# Substitutions in a minibinder against UPF0102 protein DB30_00396

The target was the UPF0102 protein DB30_00396 from Myxococcota.

Target sequence: MSKHDTRKRGRAGEDQAAALLLERGLEILDRNVTCAGAELDLIARDGETIVFVEVRSRADDLRGHPLETIDARKRSRLRRGATGWLVQRDLWERVPVRFDVVTLVGEHIQWLQDAF

Starting binder: MSKEDLEEFLEFLEEEIKIVEGKMEKAKGDPEESKKRAKILVKAFFDRFKGDMEGILEELLDPDELRSKSKNLEDLRKILLRWREKVKEEIAKR

Predicted structure:
């Protein structure tokens, strides 16, 4: 990680995750949205499914480490935020929903679908 | 129950009130839509707090009030506004 602007690195990671999703045929619906007190990194559509994507960046150089799970409190907040986003758009309980994690480990992108 | 938990819940209430107000505008002049929307929003409200911040509802507020008295969006809004003021009062004690 460079000595200067960590904000630019964090945004670059989200841009990479968004690009991956688009390359795989998903449509990006929203980014960096706060809803019900939770920050939602990327929101996409995969066919009829609404996909909430948490983007994580690992700054260490240790490649091959297992993807760390998101703790229960963070998962609860993300589910709360996702429900709020869906309710606002009249989608709650009307579309399939999934939570994915995209982790950037060095130059690798790991995409875990249906992570929680 | 911490002050931080109350402040987080207050932010949620403020957002929920905005959602209800937006739905009220869409349902203007349509009492059946208002009733239908209120039912959906009440269910979604409790779904969002299952396993998170339930203590605030049990200690400070009356969740059965929301279930039984939110017949339409207007009633739902009135209850949420009263809850918002109650939470603000509790925060002020801390």

Every structure and binding outcome here came from computation rather than experiment.

## F12H/D47E

The first candidate, F12H/D47E, was predicted to bind more weakly than its parent, the starting binder. Neither could be placed reliably on the target, so no contacts explained the difference. The parent stayed.

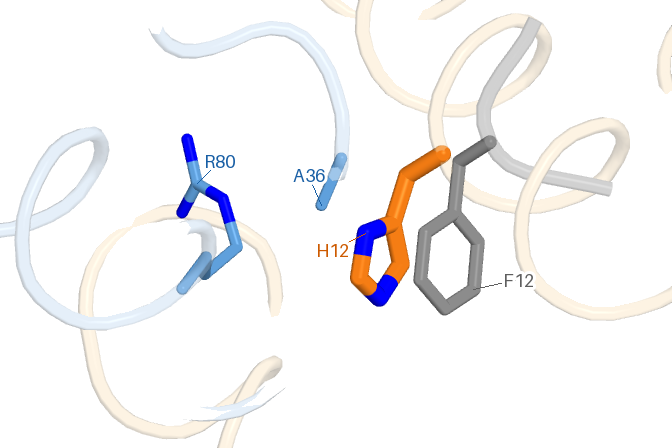
F12H near target Ala36 and Arg80, with the old side chain gray, the new one orange and target residues blue. Here and below, any dashes link polar atoms that lie close in one sampled model; the text follows the consensus of the predictions, so the two can differ.

## R37Y/R48M

R37Y/R48M was predicted to strengthen binding and became the parent. The binder now had a defined position, with Met48, in its second helix, against target Arg80 and Thr83, and Tyr37 grazing target Asp90. Removing positive charge near Arg80 plausibly helped, although neither substitution was tested alone.

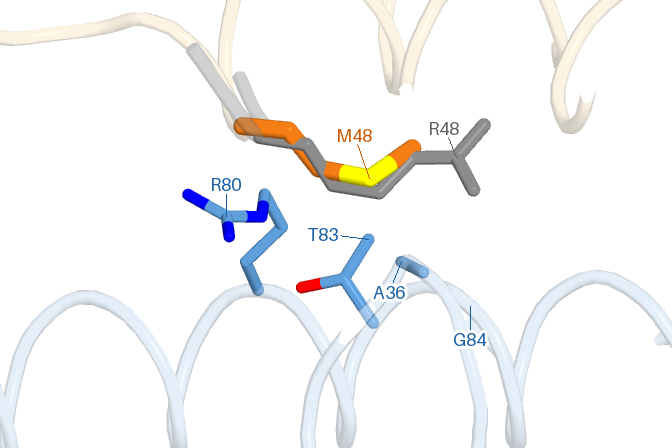
R48M with target Ala36, Arg80, Thr83 and Gly84.

## F12A

With F12A, predicted binding was stronger, and the substitution was carried forward. In the binder's first helix, Phe12 had leaned on target Arg80, whereas Ala12 met Ala36 in a target loop. The smaller side chain may have let the helix settle closer to that loop.

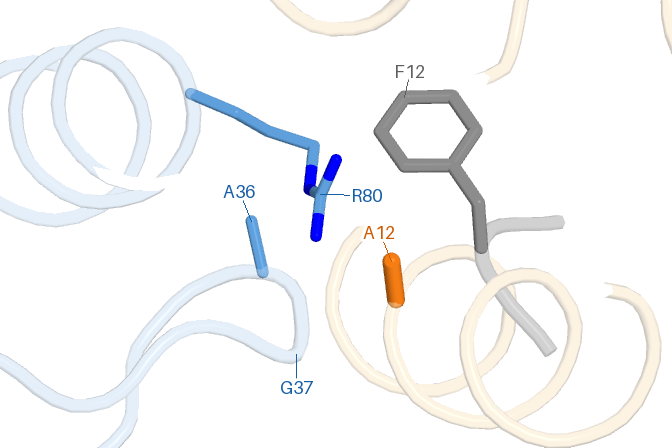
F12A with target Ala36, Gly37 and Arg80.

## K23L/M48D/M53W

K23L/M48D/M53W was predicted to weaken binding greatly and was dropped. No reliable complex emerged. In the parent, binder Lys23 had formed a salt bridge with target Asp90 and a hydrogen bond to the Val87 backbone, neither possible for a leucine side chain. Both binder methionines had rested against target Arg80, so the loss had several possible causes.

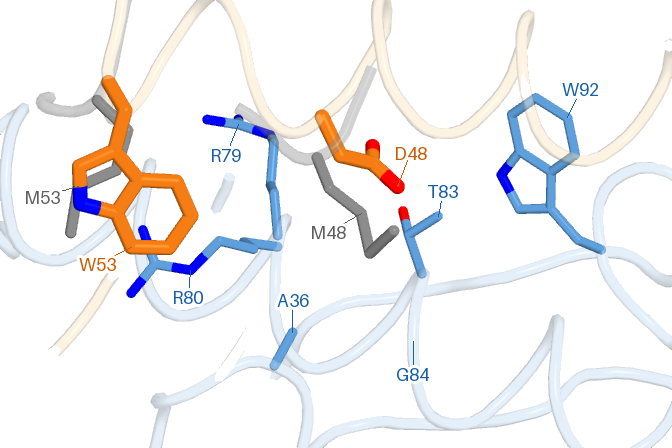
M48D and M53W, overlaid on the parent's pose, near target Arg80, Thr83 and Trp92.

## E8K/K23A/A44V

The candidate E8K/K23A/A44V was predicted to bind far more weakly and was discarded. Its placement became uncertain. Lysine reversed the charge of binder Glu8, which had paired with target Arg77 and Arg80. The binder also gave up Lys23's polar side chain and gained bulk where Ala44 had touched target Trp92. Any of these could have contributed.

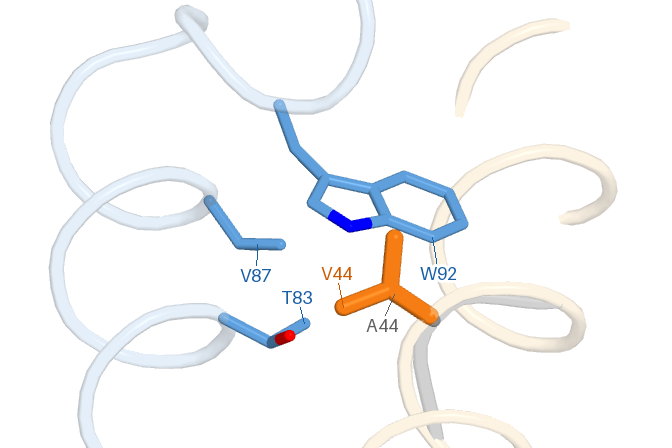
A44V, overlaid on the parent's pose, with target Thr83, Val87 and Trp92.

## D47E/M48Y/I79A

Predicted binding was much weaker with D47E/M48Y/I79A, so the parent remained. Binder Glu47 still touched target Trp92 but lacked Asp47's hydrogen bond to target Thr83. Tyr48 kept methionine's partners, and binder position 79 had no lasting target contact before or after. Elsewhere, binder Ala12 lost target Ala36, and binder Asp52 lost a hydrogen bond to target Ser76. The rigid tyrosine ring may have shifted the fit, though its effect was not isolated.

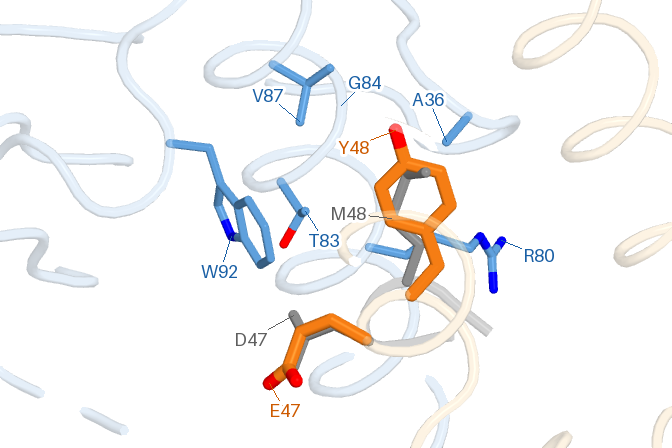
M48Y and D47E near target Arg80, Thr83 and Trp92.

## I19N/Y37R/K43M

I19N/Y37R/K43M was predicted to weaken binding sharply and was not kept. Binder Ile19 had lain against target Gln88, while the polar Asn19 only brushed it and Val87. Met43 gave up lysine's salt bridge to target Glu93 and most of its contact with Trp92. Binder Arg37 paired with target Asp90 but also approached the like-charged Arg94.

Elsewhere, binder Lys23 lost its bond to the target Val87 backbone and binder Lys26 its pairing with Asp90, while binder Asp52 gained a salt bridge to target Arg73. The new charge pairs apparently could not offset the losses.

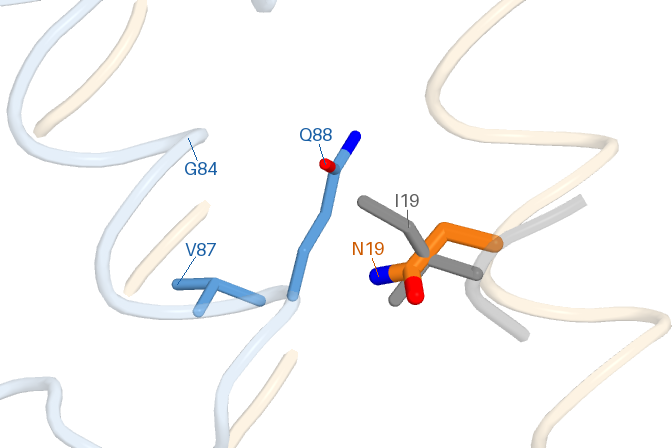
I19N with target Gly84, Val87 and Gln88.

## A44L

A44L alone made predicted binding far weaker and was rejected. Binder Ala44 had sat against target Trp92, and with leucine the complex could no longer be modelled reliably. There was probably little room beyond a methyl group, which also fitted the earlier candidate containing valine.

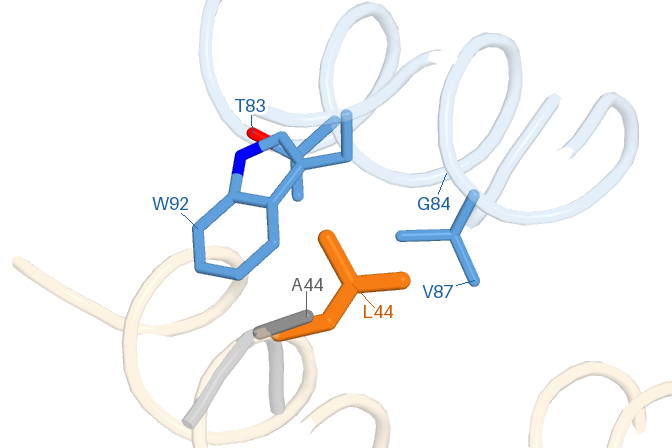
A44L, overlaid on the parent's pose, with target Thr83, Gly84, Val87 and Trp92.

## A12L

The A12L candidate was predicted to bind more weakly, so alanine stayed. Binder Leu12 kept the contact with target Ala36 and also reached Arg80, as phenylalanine had. Extra contact was thus no guarantee of a better fit, and both larger residues may have crowded this spot.

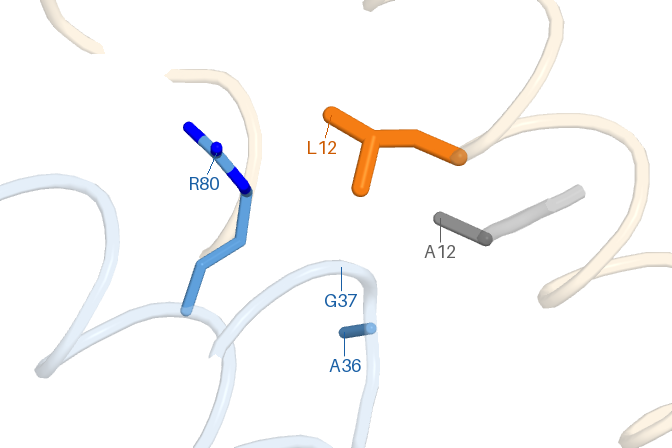
A12L with target Ala36, Gly37 and Arg80.

## E15S/K36R

Predicted binding was stronger for E15S/K36R, which became the parent. Binder Ser15 retained glutamate's contact with target Ala36, including the hydrogen bond to its backbone, but no longer touched Cys35. Binder Ala12 loosened from Ala36, and neither Lys36 nor Arg36 of the binder engaged the target consistently. A short polar side chain may have suited the loop, but the contacts did not clearly explain the gain.

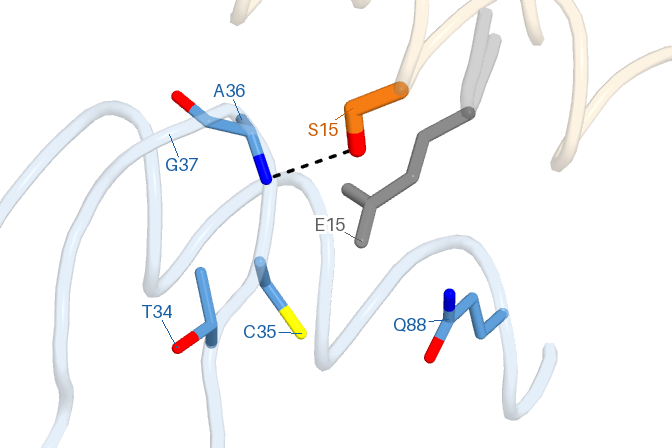
E15S beside target Thr34, Cys35, Ala36 and Gly37.

## E8W/K43A/M48E

E8W/K43A/M48E was predicted to weaken binding severely and was set aside. The binder had no dependable placement. Its Glu8 had paired with target Arg73, Arg77 and Arg80, and its Lys43 with target Glu93, salt bridges that tryptophan and alanine could not make. Glutamate also replaced the hydrophobic Met48 against target Arg80 and Thr83, leaving the individual effects inseparable.

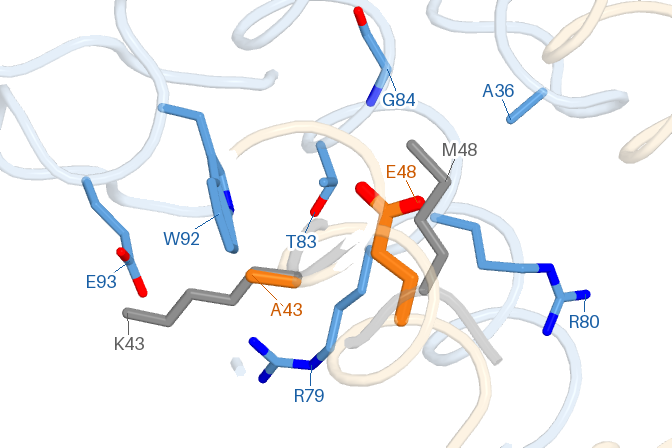
M48E and K43A, overlaid on the parent's pose, near target Arg80, Thr83, Trp92 and Glu93.

## E8K/E11N

With E8K/E11N, the binder was predicted to bind much more weakly, and the parent was retained. The docking again became uncertain. Binder Glu11 had touched target Gly37, but the likelier culprit was the positive lysine replacing Glu8 among the target's arginines.

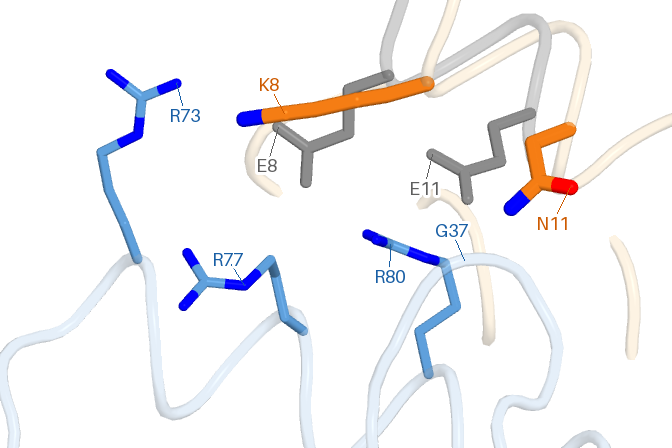
E8K and E11N with target Gly37, Arg73, Arg77 and Arg80.

## E8R

E8R was predicted to weaken binding greatly and was dropped. Glutamate's salt bridges disappeared, and binder Arg8 sat near the similarly charged target Arg73 and Arg77. This single substitution supported a need for negative charge here, consistent with the lysine and tryptophan candidates.

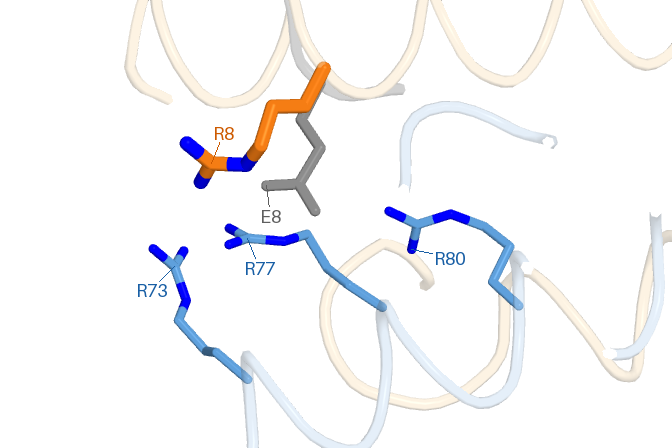
E8R with target Arg73, Arg77 and Arg80.

## A12D/M48R

For A12D/M48R, predicted binding was far weaker, and neither substitution was kept. Binder Asp12 formed a salt bridge with target Arg80, replacing alanine's light contact with Ala36 and Gly37, while binder Glu11 lost Gly37. Arg48 still lay against target Arg80 and Thr83. Restoring positive charge beside Arg80, enlarging position 12, or both may have outweighed the new salt bridge.

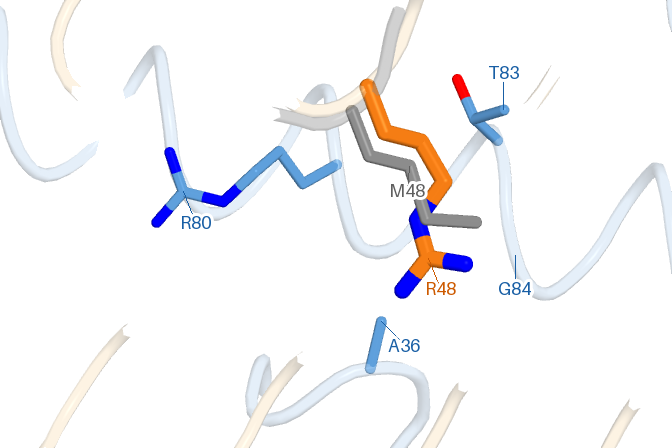
M48R with target Ala36, Arg80, Thr83 and Gly84.

## I40L/D47E/K71F

The candidate I40L/D47E/K71F was predicted to bind more tightly and became the parent. Binder Leu40 settled against target Trp92, which isoleucine had only skimmed, and Glu47 kept aspartate's contact with that ring. Position 71, in a binder loop, had no persistent target contact with either residue.

Elsewhere, binder Glu4 gained a salt bridge with target Arg73, and both Glu4 and Glu8 nestled against that arginine. Binder Glu11 lost target Gly37, and binder Lys23 lost its bonds to the target Val87 and Gln88 backbones. Better coverage of Trp92 was a plausible benefit, but no one substitution could be credited.

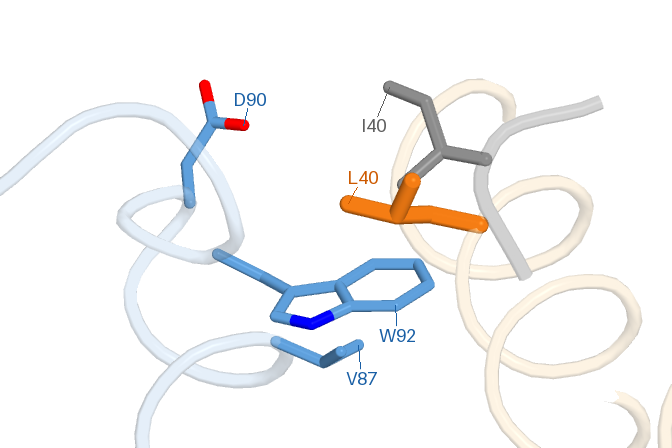
I40L with target Val87, Asp90 and Trp92.

## E16R

E16R made predicted binding much weaker and was rejected. Binder Glu16 had touched target Ala36 and hydrogen-bonded to its backbone, whereas the arginine candidate had no reliable placement. A longer side chain that donates hydrogen bonds probably could not replace the accepting carboxylate.

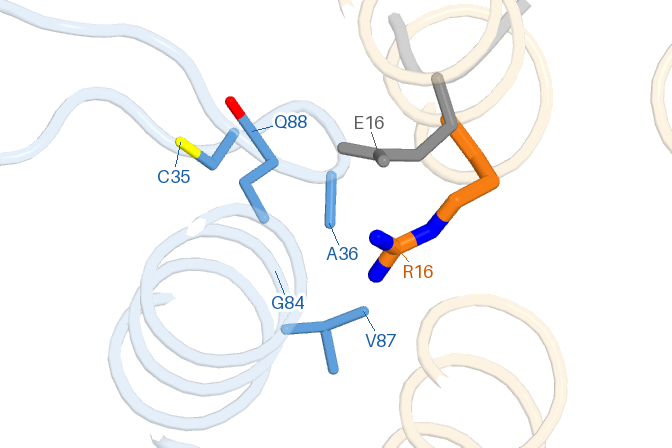
E16R, overlaid on the parent's pose, near target Cys35, Ala36 and Gln88.

## What this target wants from a binder

The best design carried F12A/E15S/K36R/R37Y/I40L/D47E/R48M/K71F. It was predicted to bind far more tightly than the starting binder, with a confidently modelled interface.

Final binder: MSKEDLEEFLEALESEIKIVEGKMEKAKGDPEESKRYAKLLVKAFFEMFKGDMEGILEELLDPDELRSKSFNLEDLRKILLRWREKVKEEIAKR

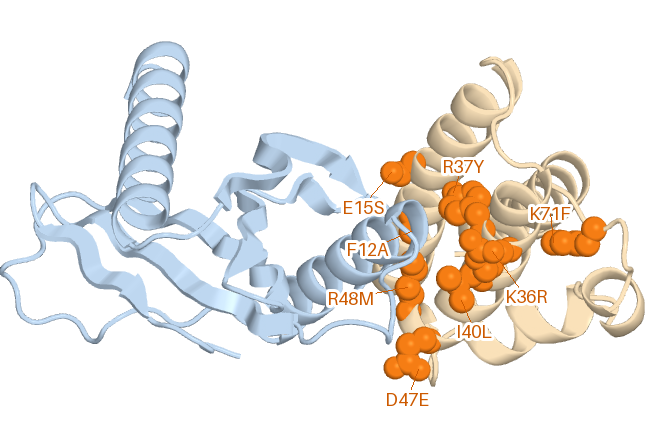
The final complex, with the target pale blue, the binder pale orange and side chains that differ from the start as orange spheres.

On the binder's first helix, the predictions favored acidic residues facing the target's arginines. Glu4 and Asp5 paired with target Arg73, and Glu8 with Arg73 and Arg80. Beside the target's Ala36–Gly37 loop, they favored a small Ala12, with Ser15 and Glu16 hydrogen-bonding to the backbone. The hydrophobic binder Ile19 lay against target Gln88.

On the second helix, the favored design surrounded target Trp92 with Leu40, Lys43, a small Ala44 and Glu47. Binder Tyr37 and Leu41 covered target Val87, while the flexible, uncharged Met48 met target Ala36, Arg80 and Thr83, with binder Phe49 also against Arg80. Binder Lys43 paired with target Glu93, and binder Arg36 with target Asp90, despite the nearby Arg94.

Single substitutions argued most clearly against arginine at binder positions 8 and 16 and against added bulk at 12 and 44. Charged or aromatic residues at 48, and replacements of Ile19 or Lys43, were also disfavored in the predictions, but only in combination with other changes.